# Recognition of TusB by an antibody Fv

The target was TusB, a small subunit of a sulfurtransferase complex from Gammaproteobacteria. Its binding site combined a short strand with neighbouring helices and loops, offering backbone groups, polar side chains and nonpolar patches.

Target sequence: MTTLYLLNRRHTAGQLTDLLAAGDTVVLCGDAVQCWQQHWPRQVSVHVLSEDALARNLTAPATQAGIDYPELVQLCGSHARVIAW

Starting Fv sequences: VH: DVQLQESGPSLVKPSQTLSLTCSVTGDSITKYEWSWIRKFPGNRLEYMGYVDDDGDTFYNPSLKSRISITRDTSKNQYYLDLNSVTTEDTATYYCANLSKGYWGQGTLVTVSA VL: DIVLTQSPATLSVTPGNSVSLSCRASQSIIDYLHWYQQKSHESPRLLIKFAFIKRSGIPSRFSGSGSGTDFTLSINSVETEDFGMYFCQQSFDSLSTFGGGTKLEIK

A model of the two together, with the target as the first chain:
Amino acid sequence: MTTLYLLNRRHTAGQLTDLLAAGDTVVLCGDAVQCWQQHWPRQVSVHVLSEDALARNLTAPATQAGIDYPELVQLCGSHARVIAW
Amino acid sequence: DVQLQESGPSLVKPSQTLSLTCSVTGDSITKYEWSWIRKFPGNRLEYMGYVDDDGDTFYNPSLKSRISITRDTSKNQYYLDLNSVTTEDTATYYCANLSKGYWGQGTLVTVSA
Amino acid sequence: DIVLTQSPATLSVTPGNSVSLSCRASQSIIDYLHWYQQKSHESPRLLIKFAFIKRSGIPSRFSGSGSGTDFTLSINSVETEDFGMYFCQQSFDSLSTFGGGTKLEIK
Repeated sequence: MTTLYLLNRRHTAGQLTDLLAAGDTVVLCGDAVQCWQQHWPRQVSVHVLSEDALARNLTAPATQAGIDYPELVQLCGSHARVIAW
Repeated sequence: DVQLQESGPSLVKPSQTLSLTCSVTGDSITKYEWSWIRKFPGNRLEYMGYVDDDGDTFYNPSLKSRISITRDTSKNQYYLDLNSVTTEDTATYYCANLSKGYWGQGTLVTVSA
Repeated sequence: DIVLTQSPATLSVTPGNSVSLSCRASQSIIDYLHWYQQKSHESPRLLIKFAFIKRSGIPSRFSGSGSGTDFTLSINSVETEDFGMYFCQQSFDSLSTFGGGTKLEIK
């Protein structure tokens, strides 16, 4: 079972990493886009909402891992469940 | 709505510098990363490098000593200079924004004596 | 460098049949794999980003799957406009790389 986690708070990112399994996805939203460079497990995909990253002048993550809202909907549909973290 | 257009010479002599311009309309080059990619005869694609929103660059290590990517934000253009070319640099050159899927039409540059 | 190996090099298909194109990475790239179509004398056209996400305007017969090192582009009921070159591209590393391509041609 694959889970997509929507993370919108920076300071809870470390607790999430202990729950992640292979095939899980983390989508960084809001202020959590600043966690892009932290140590995420290698088998977990990490993406950012491009709009949120660009609003915070974080062009590199917006370019390298950015998705827009319609694309997030597609990504959610490819996971067994979605959890707002 | 966003267009990228390569311009520059189609023929360059060995040992000279290949210089190309990418003109961007419909979006600002001060956002995202803007890349150069080339396609060799035989359909092999090679990523050359980018210039980002801050004007910082990344270059393919295989080209590092010969490549320069610069920009002029007032013209909304960015540039490729490839020094000391050989016939092995003959390729179709594209400017692109890979994250948005924007590509120019491509321009064939032939390096020949 | 992360090497992307595409197979087969050429795939002959009768319109109406379905095909799968393979891209294999020399190391895990998670889902940072993108698919392009390039027809003769045209620019590459982005079809699928991040292994699964279909670009707006791409027909429903195209889909992507895979993660890690093994990725597949599937075309359900190939149409005549689908013939051309298909490339995969990885963005996991700052040095992006492309596969050697698969030519999709009419049988």

Binder residues carry the prefix H: for the heavy chain or L: for the light chain, and unprefixed residues belong to TusB. Numbering is sequential along each chain and follows no antibody scheme. Every structure described here, and every gain, loss or lack of change in binding, was computed rather than measured.

In the starting model, the light chain lay against the target strand from Val44 to His47 and reached the helix bearing Glu71 and Gln74. The heavy chain met Leu54, Thr59 and Thr63. Each step modified the current lead, meaning the best design up to that point.

## 1. L:D31Y

With L:D31Y, the predicted hold of the binder on the target loosened sharply. L:Asp31, in CDR-L1, had hydrogen-bonded to Ser45 and His47, both natural partners for a carboxylate. The tyrosine variant could not be placed with confidence, so its contacts remained unknown, although a bulky ring plausibly suited this polar spot poorly. The starting design remained the current lead.

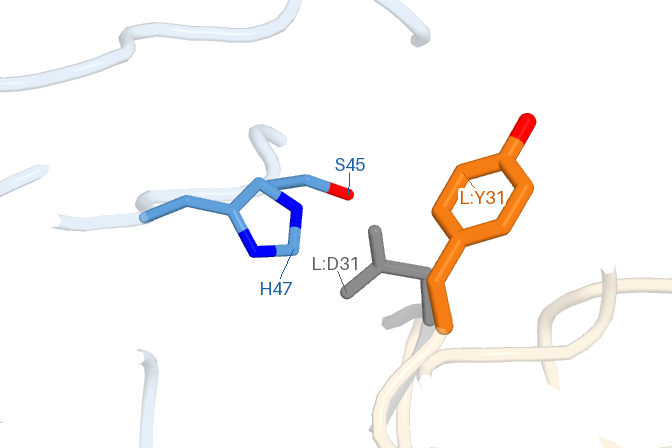
L:D31Y is shown with the old side chain in gray, the new one in orange, and target residues Ser45 and His47 in blue. Dashes in these pictures mark polar contacts in a single prediction; the text follows the consensus of the predictions, so the two can differ.

## 2. H:D53Q + L:K54N

In this binder, H:D53Q + L:K54N reduced predicted binding, and the pair was discarded. H:Gln53 in CDR-H2 touched and hydrogen-bonded to Thr59 as the aspartate had, while L:Asn54 in CDR-L2 preserved the backbone hydrogen bond to Gln74. Elsewhere, H:Tyr32 lost its contact with Leu54. That loss may have mattered, but neither substitution could be blamed individually.

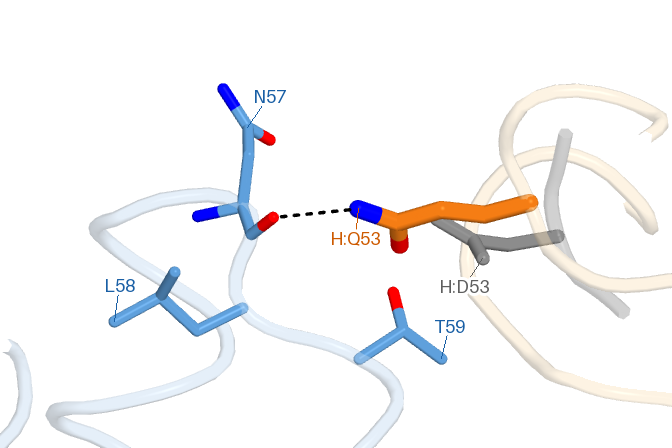
H:D53Q is shown beside target residues Asn57, Leu58 and Thr59.

## 3. H:E33Y

For binding to the target, H:E33Y was predicted to be beneficial. The CDR-H1 glutamate had rested against Thr63, whereas the tyrosine reached Ala60 as well. An aromatic ring probably made a better cover than a charged group for these small, methyl-bearing residues. This variant became the current lead.

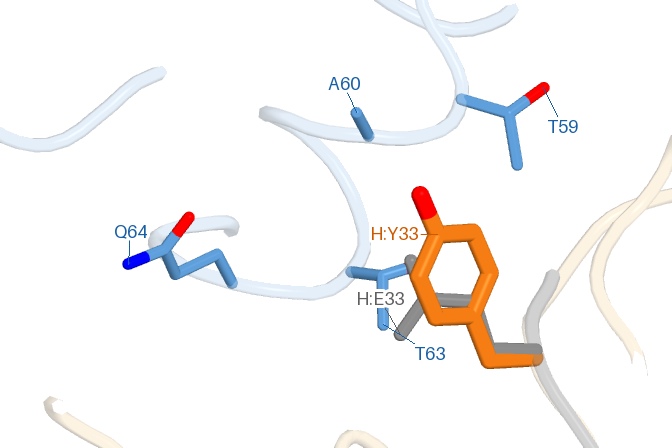
H:E33Y is shown with target residues Thr59, Ala60, Thr63 and Gln64.

## 4. L:K54L

When it came to L:K54L, computed binding stayed about where it was. The hydrogen bond to Gln74 came from the binder's backbone, so leucine supplied it just as lysine had. Nearby, L:Phe52 gained contact with Leu75, without evident benefit. The current lead kept its lysine.

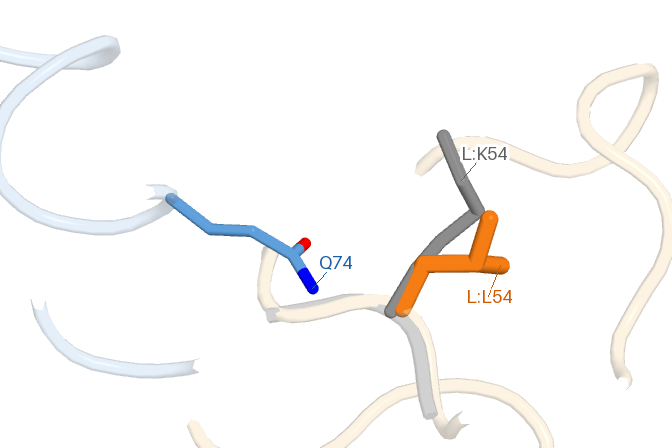
L:K54L is shown next to target residue Gln74.

## 5. L:Y32K

With L:Y32K, the modelled grip on the target loosened, and the tyrosine was retained. L:Tyr32 in CDR-L1 had hydrogen-bonded to the backbone of Val46. Lysine kept that bond and also bonded to Ser45, while L:Phe50 gained contact with Gln64 and L:Phe52 with Leu75. These additions did not explain the decline. Possibly a flexible, charged chain cost more to immobilize and strip of water than the rigid ring did.

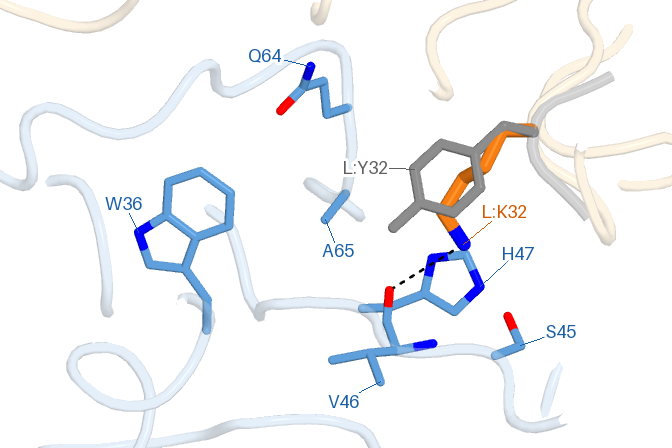
L:Y32K is shown among target residues including Ser45, Val46, His47 and Gln64.

## 6. H:K31L

In this binder, H:K31L did not appreciably alter predicted binding. The CDR-H1 lysine had only grazed Thr59, and leucine made no lasting contact with TusB. At the rim of the site, a hydrophobic side chain apparently found nothing to bury itself against. The substitution was not adopted.

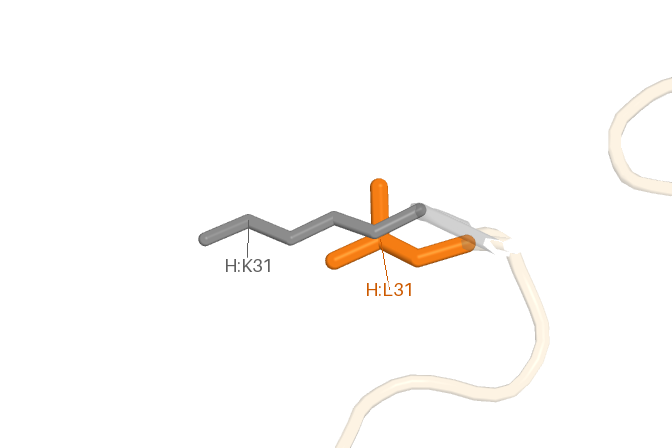
H:K31L is shown with no target residue close enough to be drawn.

## 7. L:S94E

For computed binding, L:S94E was essentially neutral. Neither serine nor glutamate at this CDR-L3 position engaged the target steadily, so the added charge presumably faced solvent. The contact between L:Phe52 and Leu75 appeared again, suggesting that it formed readily even with changes in other loops. The current lead stood.

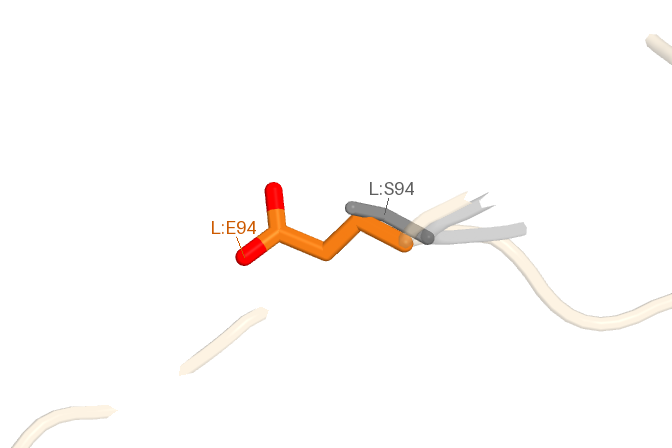
L:S94E is shown without target residues, none being near enough to include.

## 8. L:K54R

As for L:K54R, predicted binding remained much as before, and the substitution was set aside. Arginine preserved both the positive charge and the backbone hydrogen bond to Gln74. Together with the leucine result, this suggested that the target recognized the main chain here and was largely indifferent to the side chain.

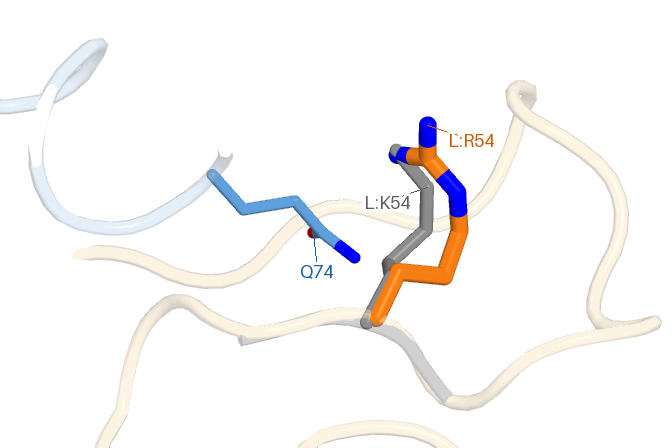
L:K54R is shown beside target residue Gln74.

## 9. H:Y33D + L:I53L

With H:Y33D + L:I53L, the binder's predicted hold weakened. H:Asp33 still touched Thr63 but fell short of Ala60. In CDR-L2, L:Leu53 kept the isoleucine's contact with Glu71 and extended to Gln74 and Leu75. In addition, L:Lys49 hydrogen-bonded to the backbone of Gly66, and L:Phe52 met Leu75.

A penalty for putting an acid back in place of H:Tyr33 would have agreed with step 3, but the leucine was never tested alone and its share remained unknown. Neither substitution was kept.

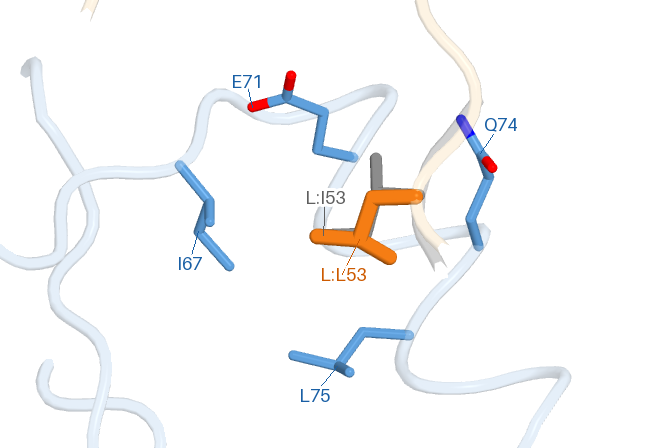
L:I53L is shown with target residues Ile67, Glu71, Gln74 and Leu75.

## 10. L:I30T

In this binder, L:I30T greatly boosted predicted binding. The CDR-L1 isoleucine had lain against Val44 and Ser45, and threonine added Gln43. Its neighbour L:Asp31 settled against Ser45 and His47 and gained a backbone hydrogen bond to Ser45, although its earlier hydrogen bond to that residue was absent from this model. H:Tyr33 lost contact with Ala60.

Threonine is branched like isoleucine but smaller and more polar, which may have let the loop sit closer to the target strand. The variant became the current lead.

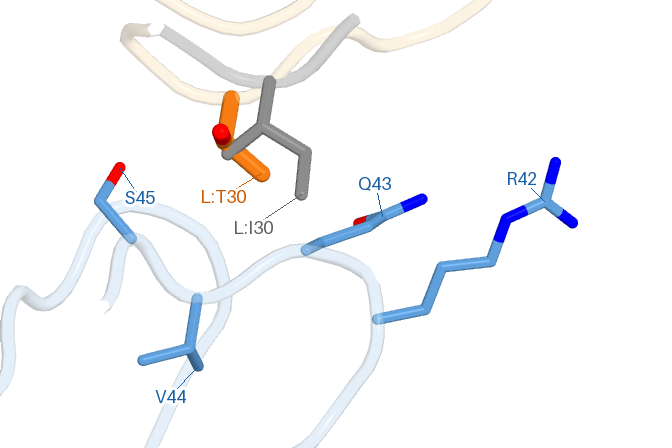
L:I30T is shown alongside target residues Arg42, Gln43, Val44 and Ser45.

## 11. L:F52V + L:K54L

For binding to the target, L:F52V + L:K54L was computed to be beneficial, and both substitutions were carried forward. L:Phe52 had touched Ser78, whereas valine contacted Leu75 as well. L:Leu54 maintained the backbone hydrogen bond to Gln74.

A compact nonpolar side chain may have fitted this helix surface better than a large ring. The neutral result for L:K54L in step 4 pointed toward the valine, but it came from an earlier lead, so a joint effect could not be excluded.

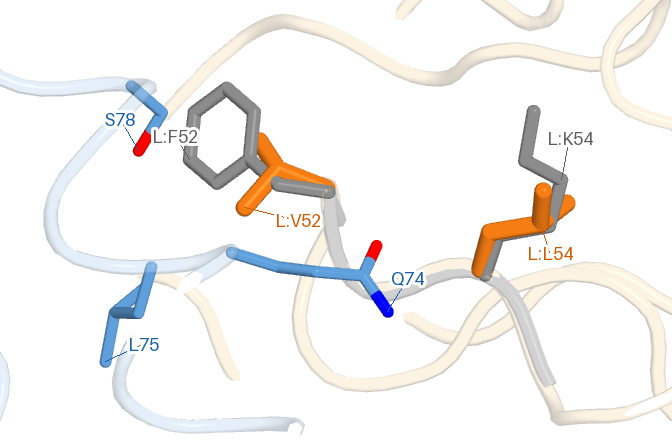
L:F52V + L:K54L is shown with target residues Gln74, Leu75 and Ser78.

## 12. L:D31H

When it came to L:D31H, predicted binding got far worse. In the current lead, L:Asp31 lay against Ser45 and His47 and once more hydrogen-bonded to both, in addition to its backbone bond to Ser45. Histidine preserved the interactions with Ser45 but lost those with His47. The pairing of a carboxylate with the target's imidazole therefore seemed important, and a larger, mostly uncharged ring apparently could not replace it. The aspartate stayed.

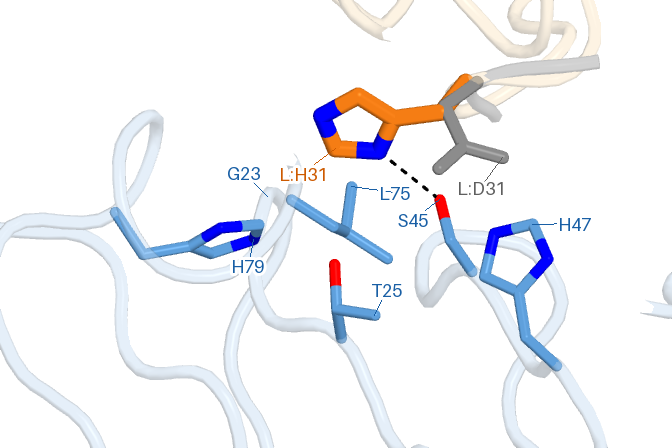
L:D31H is shown among target residues including Ser45, His47, Leu75 and His79.

## 13. H:Y32S + L:D31A

With H:Y32S + L:D31A, the computed hold on TusB loosened severely, and the pair was rejected. H:Tyr32, which by then rested on Thr63, gave way to a serine that only brushed Thr59 and Thr63. L:Ala31 retained nothing but the backbone hydrogen bond to Ser45. Farther away, L:Val52 parted from Leu75 and L:Ile53 from Gln74.

Removal of the carboxylate was a likely contributor, given steps 1 and 12, but its cost could not be separated from that of losing the heavy-chain ring.

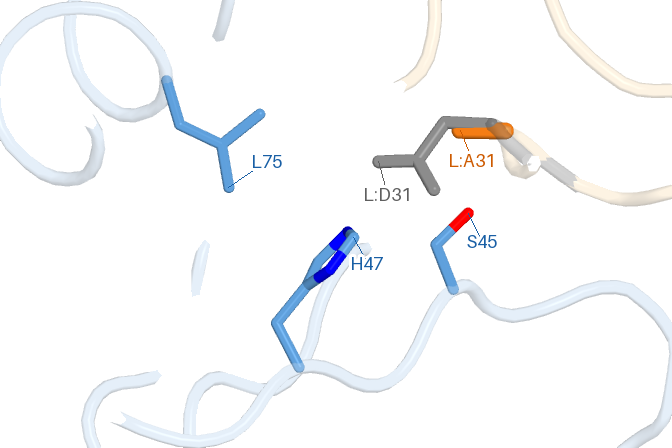
L:D31A is shown with target residues Ser45, His47 and Leu75.

## 14. L:Q27D

In this binder, L:Q27D left modelled binding essentially unaltered. The CDR-L1 glutamine had no stable partner on the target, whereas aspartate formed a salt bridge with Arg42. Ion pairs at the edge of an interface often only repay the cost of shedding water and fixing flexible side chains, as may have happened here. The current lead was unchanged.

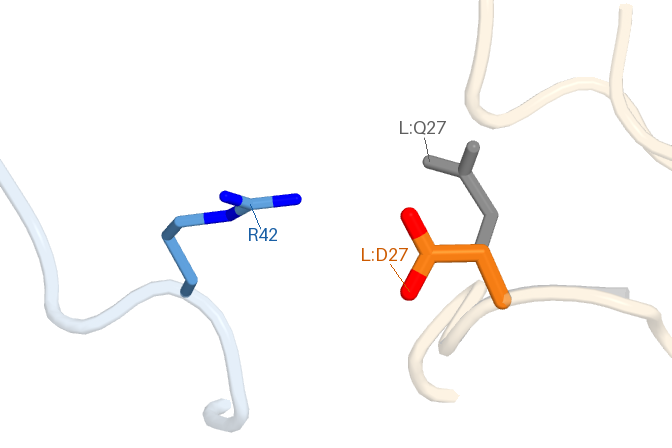
L:Q27D is shown beside target residue Arg42.

## 15. L:S28A

For predicted binding, L:S28A was close to neutral, and it was not taken up. The CDR-L1 serine had made glancing contact with Arg42, and alanine made no persistent contact at all. The hydroxyl group thus appeared to contribute little.

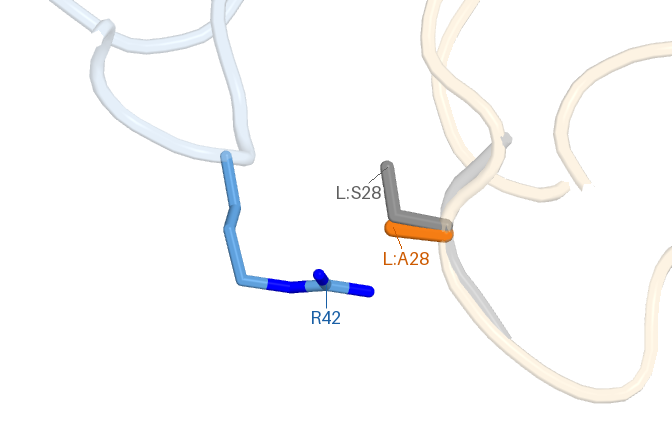
L:S28A is shown near target residue Arg42.

## 16. L:K49Y

In the case of L:K49Y, computed binding became much worse. L:Lys49, a framework residue, had lain against Glu71 and formed a salt bridge with it. Tyrosine still touched Glu71 and hydrogen-bonded to it, but the charge pairing was gone, and L:Val52 lost contact with Leu75.

A neutral hydroxyl probably compensated poorly for a carboxylate enclosed by the binder. Unlike the peripheral salt bridge of step 14, this one seemed integral to the interface. The lysine was retained.

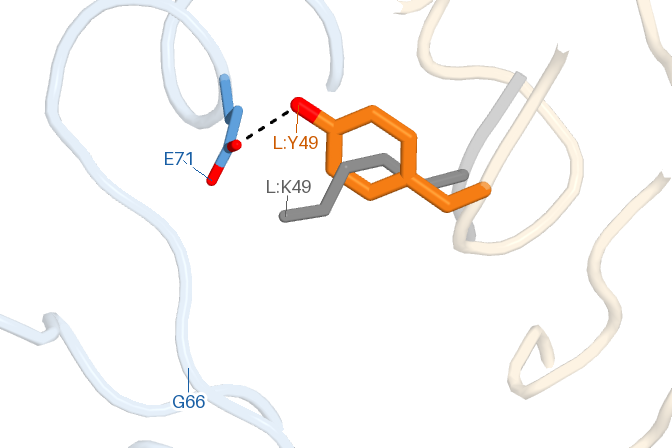
L:K49Y is shown with target residues Gly66 and Glu71.

## 17. L:F92V

With L:F92V, the predicted hold on the target was practically unchanged. The CDR-L3 phenylalanine had only skimmed Arg42, and valine found no regular partner. L:Thr30 also lost contact with Gln43, which hinted that this contact had not been the main source of the gain in step 10. The substitution was not kept.

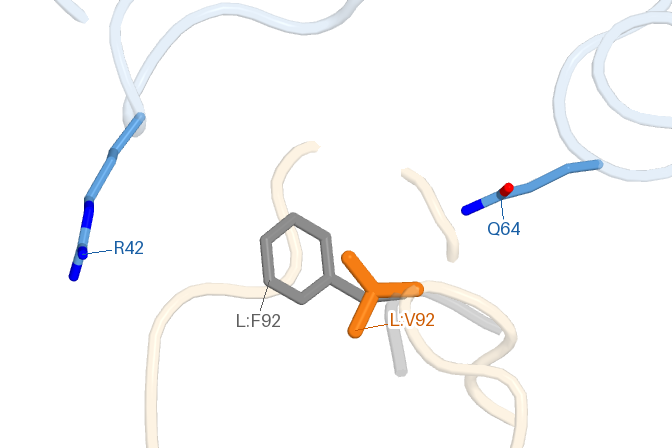
L:F92V is shown with target residues Arg42 and Gln64.

## The final design

The best design overall came from step 11 and carried H:E33Y + L:I30T + L:F52V + L:K54L. It was predicted to bind far better than the starting Fv, and its interface was modelled with confidence.

Final Fv sequences: VH: DVQLQESGPSLVKPSQTLSLTCSVTGDSITKYYWSWIRKFPGNRLEYMGYVDDDGDTFYNPSLKSRISITRDTSKNQYYLDLNSVTTEDTATYYCANLSKGYWGQGTLVTVSA VL: DIVLTQSPATLSVTPGNSVSLSCRASQSITDYLHWYQQKSHESPRLLIKFAVILRSGIPSRFSGSGSGTDFTLSINSVETEDFGMYFCQQSFDSLSTFGGGTKLEIK

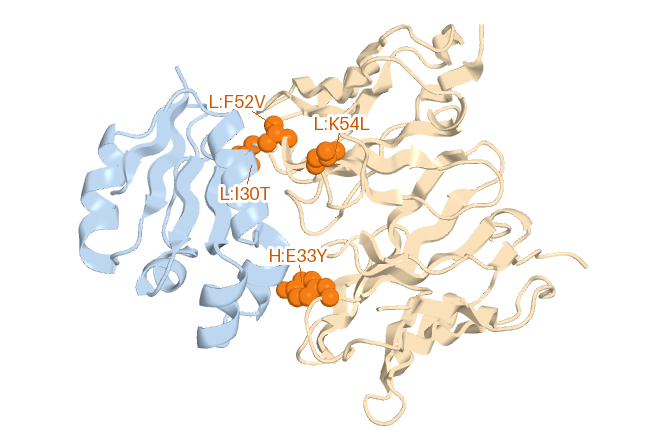
The final complex is shown with TusB in pale blue, the binder in pale orange, and the side chains that differ from the start as orange spheres.

## What TusB asked of a binder

Along the target strand, the predictions favored a close, polar fit. L:Asp31 supplied a short acidic side chain for Ser45 and His47, the small L:Thr30 did much better than isoleucine beside it, and L:Tyr32 was preferred to lysine at the backbone of Val46.

At the helix, they favored the positive charge of L:Lys49 opposite Glu71 and, less certainly, the compact L:Val52 against Leu75 and Ser78. L:Leu54 bonded to Gln74 through its backbone, at a position that tolerated different side chains. L:Phe50 covered His47, Ala65 and Ile67 but was never varied. On the heavy chain, the aromatic H:Tyr33 was preferred to an acid next to Thr63. H:Tyr32 on Thr63 and H:Asp53 on Thr59 were changed only in paired substitutions, so their individual needs remained open.

The predictions argued most strongly against replacing L:Asp31 or giving up the salt bridge of L:Lys49. Substitutions at the rim, including those near Arg42, made little difference, and added contacts alone were no assurance of better predicted binding.